User: The target is a DUF1127 domain-containing protein from an unclassified Bradyrhizobium.

Target sequence: MKQRRTKRANSAQIFAFPSSRHCRIVAFIAAEMRKKSSLDEAEGYLIGHLDMEWSRLADLGITDTEIELHCRAFAKAAWQIVFKDHPTWGAA

Starting antibody Fv, numbered sequentially along its heavy (H:) and light (L:) chains: VH: EVQLVESGGGLVQPGGSLRLSCAASGYIRSLEYMHWVRQAPGKGLEWVGYNNPNSGVTNYNEKFKGRFTISSDKSKNTAYLQMNSLRAEDTAVYYCSRGTIFYGMAYWGQGTLVTVSS VL: DIQMTQSPSSLSASVGDRVTITCRASQAISQFLAWYQQKPGKAPKLLIYSASFLKTGVPSRFSGSGSGTDFTLTISSLQPEDFATYYCQETYSTTYTFGQGTKVEIK

Predicted complex (target, then binder):
């Protein structure tokens, strides 16, 4: 991140591209999701993380709309990693 | 178990208004969206918009923006679709549906019919 | 907005046939595509999410493939209960665009 604009959140930077740290966090969350016993537990873990991230970004003054876009991108990236190797969580 | 029940459909004259309700059973998780989807007789599915009941974030199909308003009341576990300035082409079955931001729409109501006719 | 185009618009098939339906996005959507089944007078039912993953309880004769712009739903051996209309939907953007539908009719 270049110069911090304290009143104007860096929402455009967040949505333009993920940083290498962002990619590492996504990969870590995806790895933890894979350790869960079911799809529902994996999703609950992801949503819990994103609830905390939502609070953090809101405290920085980022709008709900911009936070939503960030969380959508994070969730998509995490699930993309989880489903790469087709989880064996139970069939119907 | 999630169940969704739409209500408020009926016959209305062109230019009129209706408010549809979607009562959800069960807890709505963070980053779960309540969607509205419509289907005109003999036609395909058309996405209307969504609301996130936990954040208040709302997005619309541009086609309906200005005439339709989507909202929710978390204390009643209910989503709403306010339709104004109704036209004959708004005649459709209106569904509410629910899903997280990744899965698409895993849960659907039975739909409520809106008929716009003189 | 993303446009979703299904092909064919309708088809006739017999029980036991292999049925293939395609869906094309007007821009790349990665793997974020869902497939739905709808029978007359009923709400749609989610079959497949993320292009290729079956929802719990969906029969294994259904499969999905593709990424980017071109996606396929396949029914390996059509059953009587599979005569329905099928829709694709992009779940990539915030506008959740549906395809126009493909009606699968009994021959």
């Amino acid at each position: 991140m270049k110069q911090r604009r304290t009143k104007r959140a860096n929402s455009a930077q967040i949505f333009a591209f993920p940083s290498s740290r962002h990619c590492r966090i996504v990969a870590f969350i995806a790895a933890e999701m894979r350790k869960k016993s079911s799809l529902d537990e994996a999703e609950g873990y992801l949503i819990g993380h994103l609830d905390m991230e939502w609070s953090r970004l809101a405290d920085l003054g980022i709008t709900d709309t911009e936070i939503e876009l960030h969380c959508r991108a994070f969730a998509k990236a995490a699930w993309q990693i989880v489903f790469k190797d087709h989880p064996t969580w139970g069939a119907a | 178990e999630v169940q969704l029940v739409e209500s408020g459909g009926g016959l209305v004259q062109p230019g009129g208004s209706l408010r549809l309700s979607c009562a959800a059973s069960g807890y709505i998780r963070s980053l779960e969206y309540m969607h509205w989807v419509r289907q005109a007789p003999g036609k395909g599915l058309e996405w209307v918009g969504y609301n996130n009941p936990n954040s208040g974030v709302t997005n619309y199909n541009e086609k309906f923006k200005g005439r339709f308003t989507i909202s929710s009341d978390k204390s009643k576990n209910t989503a709403y679709l306010q339709m104004n300035s109704l036209r004959a082409e708004d005649t459709a079955v209106y569904y509410c549906s629910r899903g997280t931001i990744f899965y698409g729409m895993a849960y659907w109501g039975q739909g409520t019919l809106v008929t716009v006719s003189s | 907005d993303i446009q979703m185009t299904q092909s064919p618009s309708s088809l006739s098939a017999s029980v036991g046939d292999r049925v293939t339906i395609t869906c094309r996005a007007s821009q790349a959507i990665s793997q974020f595509l869902a497939w739905y089944q709808q029978k007359p007078g009923k709400a749609p039912k989610l079959l497949i999410y993320s292009a290729s993953f079956l929802k719990t309880g969906v029969p294994s004769r259904f499969s999905g493939s593709g990424s980017g712009t071109d996606f396929t739903l396949t029914i390996s051996s059509l059953q009587p209960e599979d005569f329905a209309t099928y829709y694709c939907q992009e779940t990539y953007s915030t506008t959740y665009t549906f395809g126009q539908g493909t009606k699968v009719e009994i021959k």

All structures and outcomes here are computed predictions rather than measurements.

Say we put H:S30G, H:Y33F and H:F102H into the binder. Gain, loss, or no real change in predicted binding?

Advisor: A large predicted loss. In the starting design, H:Ser30 and H:Tyr33 hydrogen-bond to the target's Asp51 and Glu68, respectively, and H:Phe102 rests against its Trp79. Removing two hydroxyls and making that ring more polar could all hurt, but the variant has no reliable pose to confirm this. The starting design remains the parent.

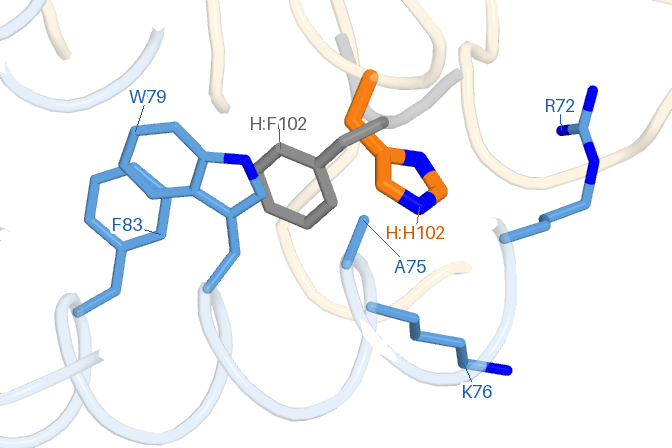
H:F102H near target Trp79 and Phe83, with the old side chain gray, the new one orange and target residues blue. The close-ups each come from a single predicted structure, whose polar contacts are dashed; the text counts only contacts that most of the models share.

User: Is predicted binding impaired by H:I101W with L:S93R?

Advisor: Yes, severely. H:Ile101 lies against target Arg72 and Ala75, and the L:Ser93 backbone hydrogen-bonds to Arg72. Tryptophan may be too bulky, or the added arginine may repel Arg72, though the new pose is too uncertain to tell.

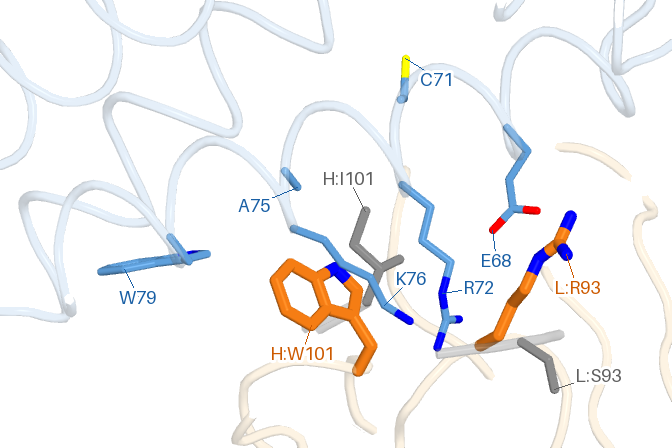
H:I101W and L:S93R with target Arg72, Ala75 and Lys76.

User: Is the variant with H:R29K, L:Y92R and L:T94S expected to bind worse than the parent?

Advisor: Yes, it is predicted to be worse. H:Lys29 keeps the salt bridge to target Glu43 and adds contact with Ile47. L:Arg92 makes a backbone hydrogen bond to target Lys76, which the tyrosine only grazes. However, L:Ser94 lacks threonine's methyl group and nearly loses contact with target Arg72, one possible cost.

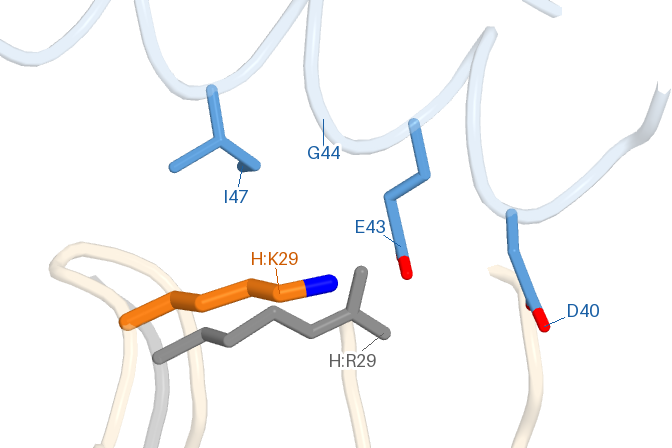
H:R29K with target Glu43 and Ile47.

User: Is modelled binding gained or reduced with H:Y50S and L:T56M?

Advisor: Neither; it's about unchanged, so the parent stays. H:Tyr50 only brushes target Glu68, and serine makes no lasting contact. Neither residue at L:56 engages the target consistently. The contact between H:Ile101 and target Ala75 disappears without evident penalty.

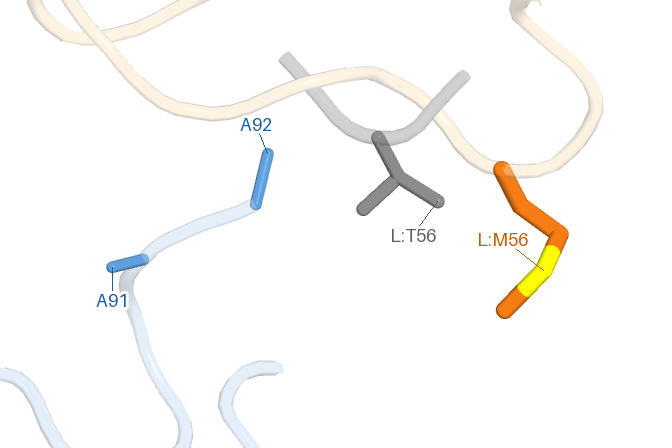
L:T56M with target Ala91 and Ala92.

User: Could L:Y49W and L:F53W weaken the predicted interaction?

Advisor: Unlikely; it should stay similar. Framework position L:49 meets target Leu39 with either ring. In CDR-L2, L:Phe53 touches target Phe83 and His86, while tryptophan reaches Leu39, Phe83, Pro87, Trp89 and Gly90. H:Ile101 again loses target Ala75. The broader footprint brings no clear benefit, and neither substitution is kept.

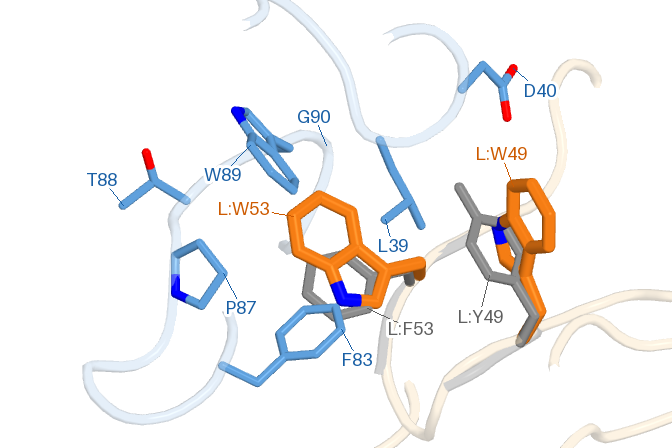
L:F53W and L:Y49W near target Leu39, Phe83 and Trp89, with the parent overlaid on the new pose.

User: Predict the direction in which H:S30D with L:Q31N shifts affinity.

Advisor: Downward; predicted affinity drops. H:Ser30 hydrogen-bonds to target Asp51, whereas aspartate puts a second negative charge beside it, so repulsion is a plausible cause. L:Asn31 trades a faint contact with target Gln80 for packing against Phe83. Contacts with target Ala75 and His86 are also lost.

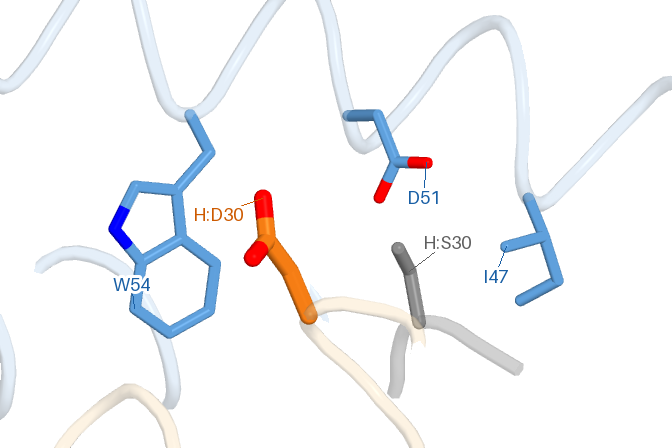
H:S30D with target Ile47, Asp51 and Trp54.

User: Say we introduce L:S93N alone. Gain, loss, or no real change in predicted binding?

Advisor: No real change, and it isn't carried forward. The hydrogen bond to target Arg72 comes from the backbone, which probably explains why either small polar side chain serves. The contacts with target Ala75 and His86 vanish here too, suggesting they matter little.

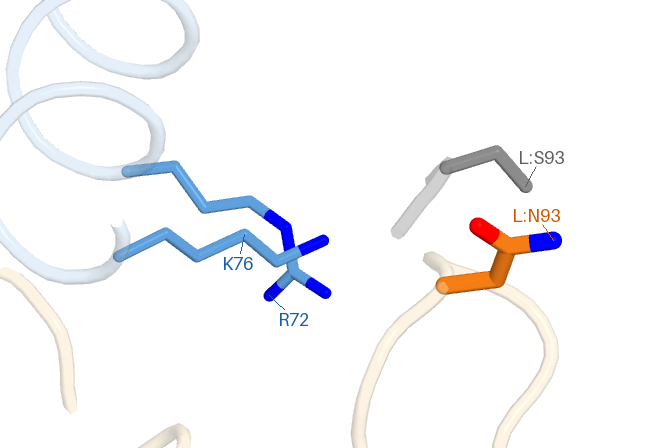
L:S93N with target Arg72 and Lys76.

User: Is computed binding impaired by H:F102G, L:F53Y and L:Y92K?

Advisor: Yes, impaired. Glycine removes the ring that meets target Trp79, L:Tyr53 adds a hydroxyl to the ring facing target Phe83 and His86, and L:Lys92 puts positive charge where tyrosine skims target Arg72 and Lys76. Lost packing or repulsion could contribute, but no dependable pose emerges.

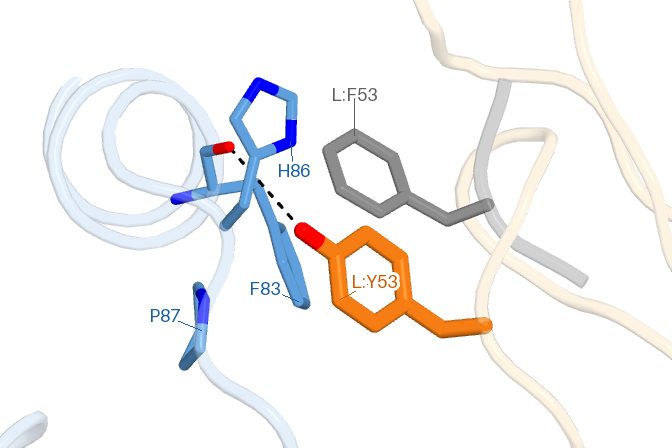
L:F53Y with target Phe83, His86 and Pro87.

User: Is the variant with L:Q31N, L:T91L and L:T94K predicted to bind worse than the parent?

Advisor: Yes, it is worse, though the contacts hardly explain why. L:31 shifts its glancing contact from target Gln80 to Phe83, L:91 still grazes target Arg72, and the Ala75 and His86 contacts drop out again. L:Lys94 lies against Arg72 as threonine does, so the adjacent positive charges may be unfavorable.

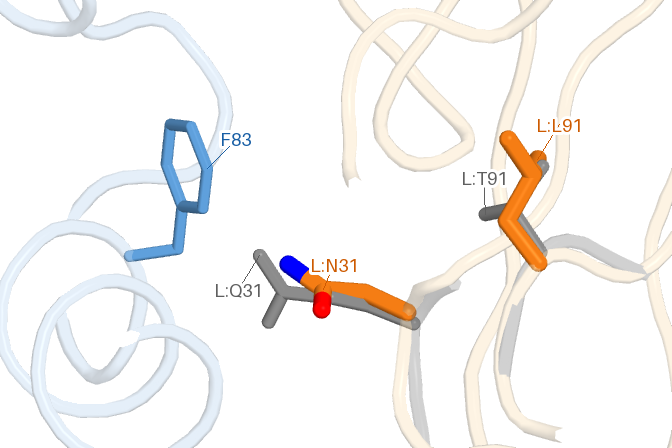
L:Q31N and L:T91L with target Phe83, the parent overlaid on the new pose.

User: Is predicted binding gained or reduced with L:F53W and L:S93I?

Advisor: Reduced. The tryptophan keeps target Phe83 and His86 and adds Leu39, Pro87, Trp89, Gly90 and Ala91, while L:Ile93 retains the backbone bond to target Arg72. These contacts don't account for the drop. Since L:F53W also appears in a neutral variant, suspicion falls on the isoleucine, without proof.

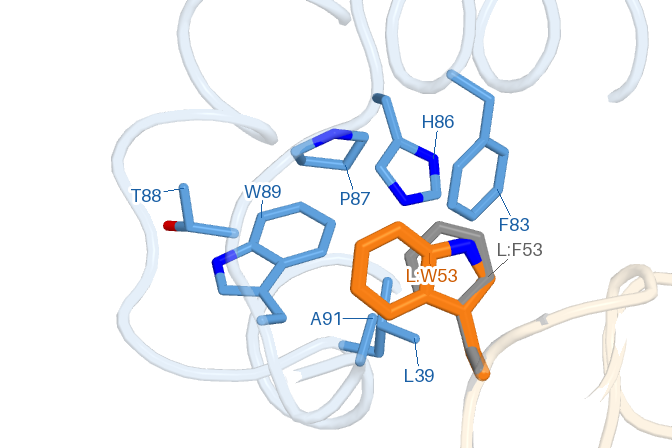
L:F53W near target Phe83, His86 and Trp89, with the parent overlaid on the new pose.

User: Could H:L31F and L:L54W weaken the modelled interaction?

Advisor: Unlikely; they are predicted to strengthen it, and this variant becomes the parent. H:Phe31 meets the same target residues as leucine, namely Leu50, Trp54 and Cys71, and may fill that hydrophobic patch better. L:Trp54 reaches the target's terminal Ala91 and Ala92, where leucine has no stable contact. L:Phe53 also picks up Ala91, while H:Ile101 loses Ala75. Either substitution, or both, could supply the gain.

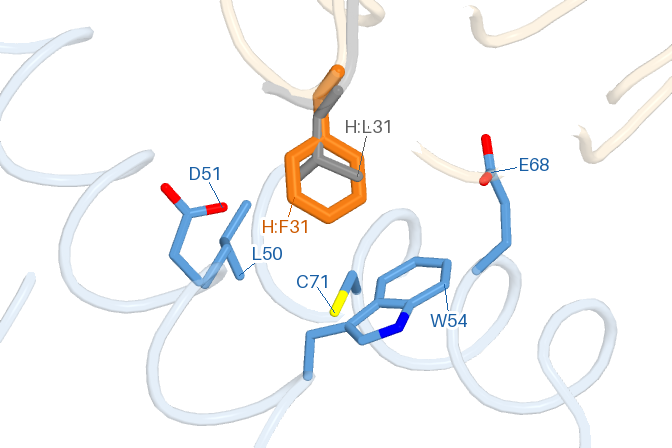
H:L31F with target Leu50, Trp54 and Cys71.

User: Predict how H:R29Y, H:T100W and H:I101E shift affinity.

Advisor: Sharply downward, by prediction. In the parent, H:Arg29 forms a salt bridge with target Glu43, H:Thr100 hydrogen-bonds to the same glutamate, and H:Ile101 leans on target Arg72. The variant cannot be placed reliably, but replacing both Glu43 partners with bulky aromatics is a plausible cause.

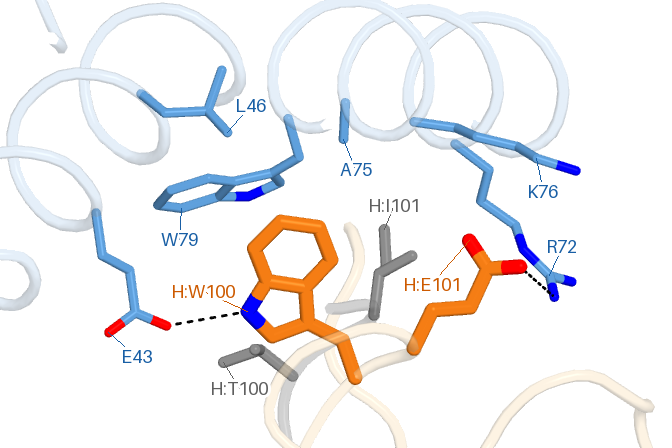
H:T100W and H:I101E with target Glu43, Arg72 and Trp79.

User: Say we engineer in H:F102L. Gain, loss, or no real change in predicted binding?

Advisor: A gain, making this the new parent. The CDR-H3 phenylalanine packs against target Trp79, whereas leucine engages Leu39, Trp79 and Phe83. A branched side chain apparently fits this hydrophobic cluster better than a flat ring. H:Ile101 also regains target Ala75, although L:Phe53 loses contact with target Pro87 and L:Tyr92 loses a backbone bond to target Arg72.

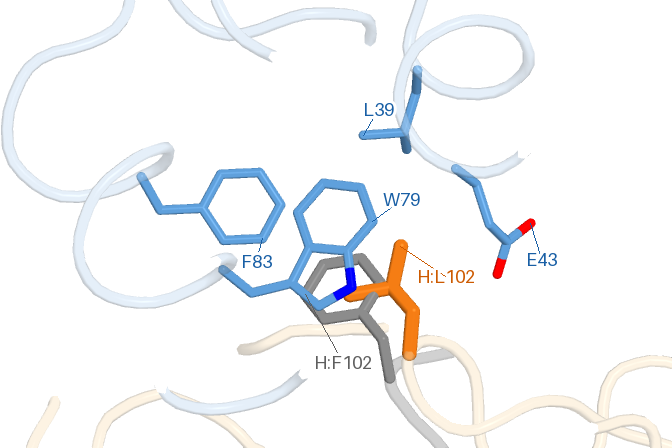
H:F102L with target Leu39, Trp79 and Phe83.

User: Is predicted binding impaired by H:Y33P with L:S30G?

Advisor: Yes, greatly. H:Tyr33 hydrogen-bonds to target Glu68 and Arg72 in this parent, and L:Ser30 to target Gln80. Neither replacement holds a contact, and proline may also distort CDR-H1. New contacts from H:Tyr50 to Glu68 and from H:Arg29 to target Ile47 evidently don't compensate.

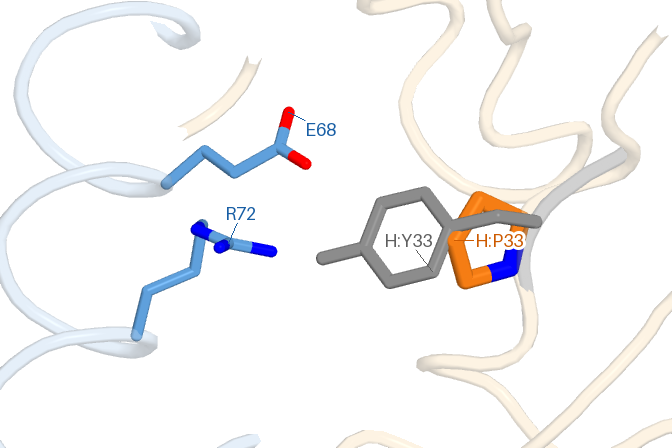
H:Y33P with target Glu68 and Arg72.

User: Is the L:S30L variant expected to bind worse than the parent?

Advisor: No, it is roughly equivalent, and the parent stays. Leucine replaces the hydrogen bond to target Gln80 with packing, and H:Tyr50 gains a bond to target Glu68. The serine's bond seems replaceable, which hints that H:Y33P is the larger problem in the previous variant.

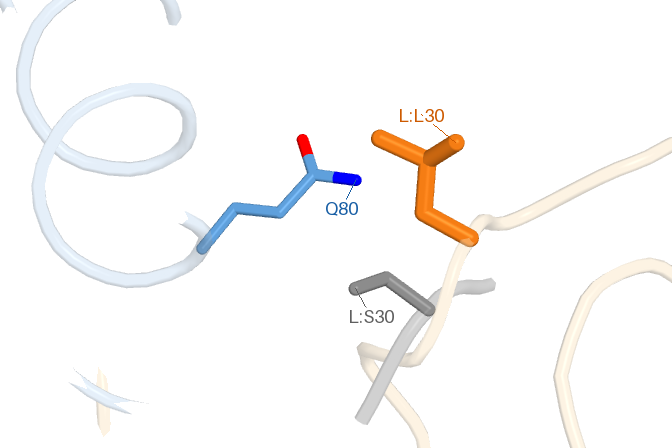
L:S30L with target Gln80.

User: Is computed binding gained or reduced with H:Y103K, L:F53M and L:Y92Q?

Advisor: Gained, and all three are kept. H:Tyr103 only skims target Leu39 and Glu43 in the parent, whereas lysine forms a salt bridge with target Asp40. L:Met53 preserves the contact with target Phe83. L:Gln92 keeps a backbone hydrogen bond to target Lys76, and L:Thr91 gains one. The new charge pair is an attractive explanation, but no variant isolates it.

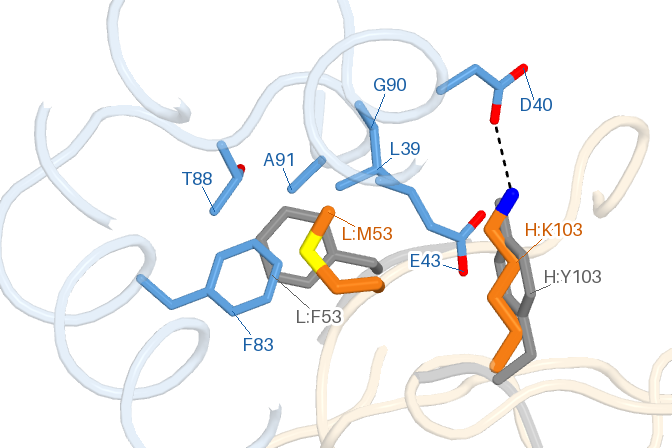
L:F53M and H:Y103K with target Leu39, Asp40 and Phe83.

User: Which design is best overall?

Advisor: The best is this last variant: VH: EVQLVESGGGLVQPGGSLRLSCAASGYIRSFEYMHWVRQAPGKGLEWVGYNNPNSGVTNYNEKFKGRFTISSDKSKNTAYLQMNSLRAEDTAVYYCSRGTILKGMAYWGQGTLVTVSS VL: DIQMTQSPSSLSASVGDRVTITCRASQAISQFLAWYQQKPGKAPKLLIYSASMWKTGVPSRFSGSGSGTDFTLTISSLQPEDFATYYCQETQSTTYTFGQGTKVEIK

It carries H:L31F, H:F102L, H:Y103K, L:F53M, L:L54W and L:Y92Q. It is predicted to bind far better than the starting design, and its interface is modelled with confidence.

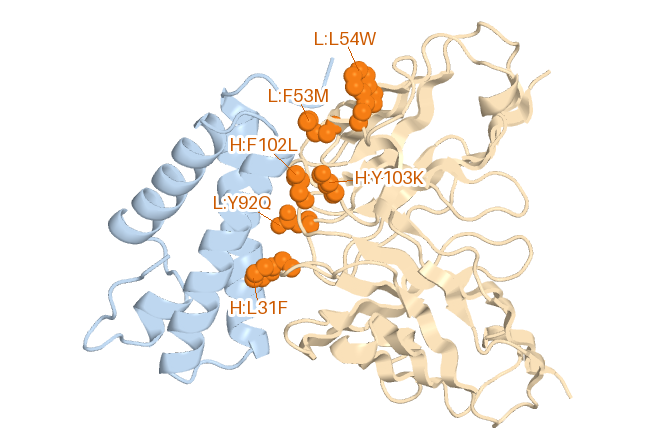
The final complex, with the target pale blue, the binder pale orange and side chains that differ from the start as orange spheres.

User: What does this target want from a binder?

Advisor: The predictions favor well-fitted hydrophobic side chains on two helical patches: H:Phe31 against target Leu50, Trp54 and Cys71, and H:Leu102 against target Leu39, Trp79 and Phe83. L:Trp54 extends the interface to the target's tail. Only the leucine's benefit is shown in isolation.

They also favor positive charges or hydrogen-bond donors facing the target's acids: H:Lys103 for Asp40, H:Arg29 and H:Thr100 for Glu43, H:Ser30 for Asp51, and H:Tyr33 for Glu68. Around target Arg72 and Lys76, they favor uncharged residues, with packing from H:Ile101, L:Phe32 and L:Thr94, and hydrogen bonds from L:Tyr96 and the CDR-L3 backbone.

The disfavored choices, all inferred from combined substitutions, are an acid at H:30, extra positive charge in CDR-L3, tryptophan at H:100 or H:101, glycine or histidine at H:102, and loss of the H:Tyr33 hydroxyl. A wider footprint alone, as with L:Trp53, need not improve predicted binding.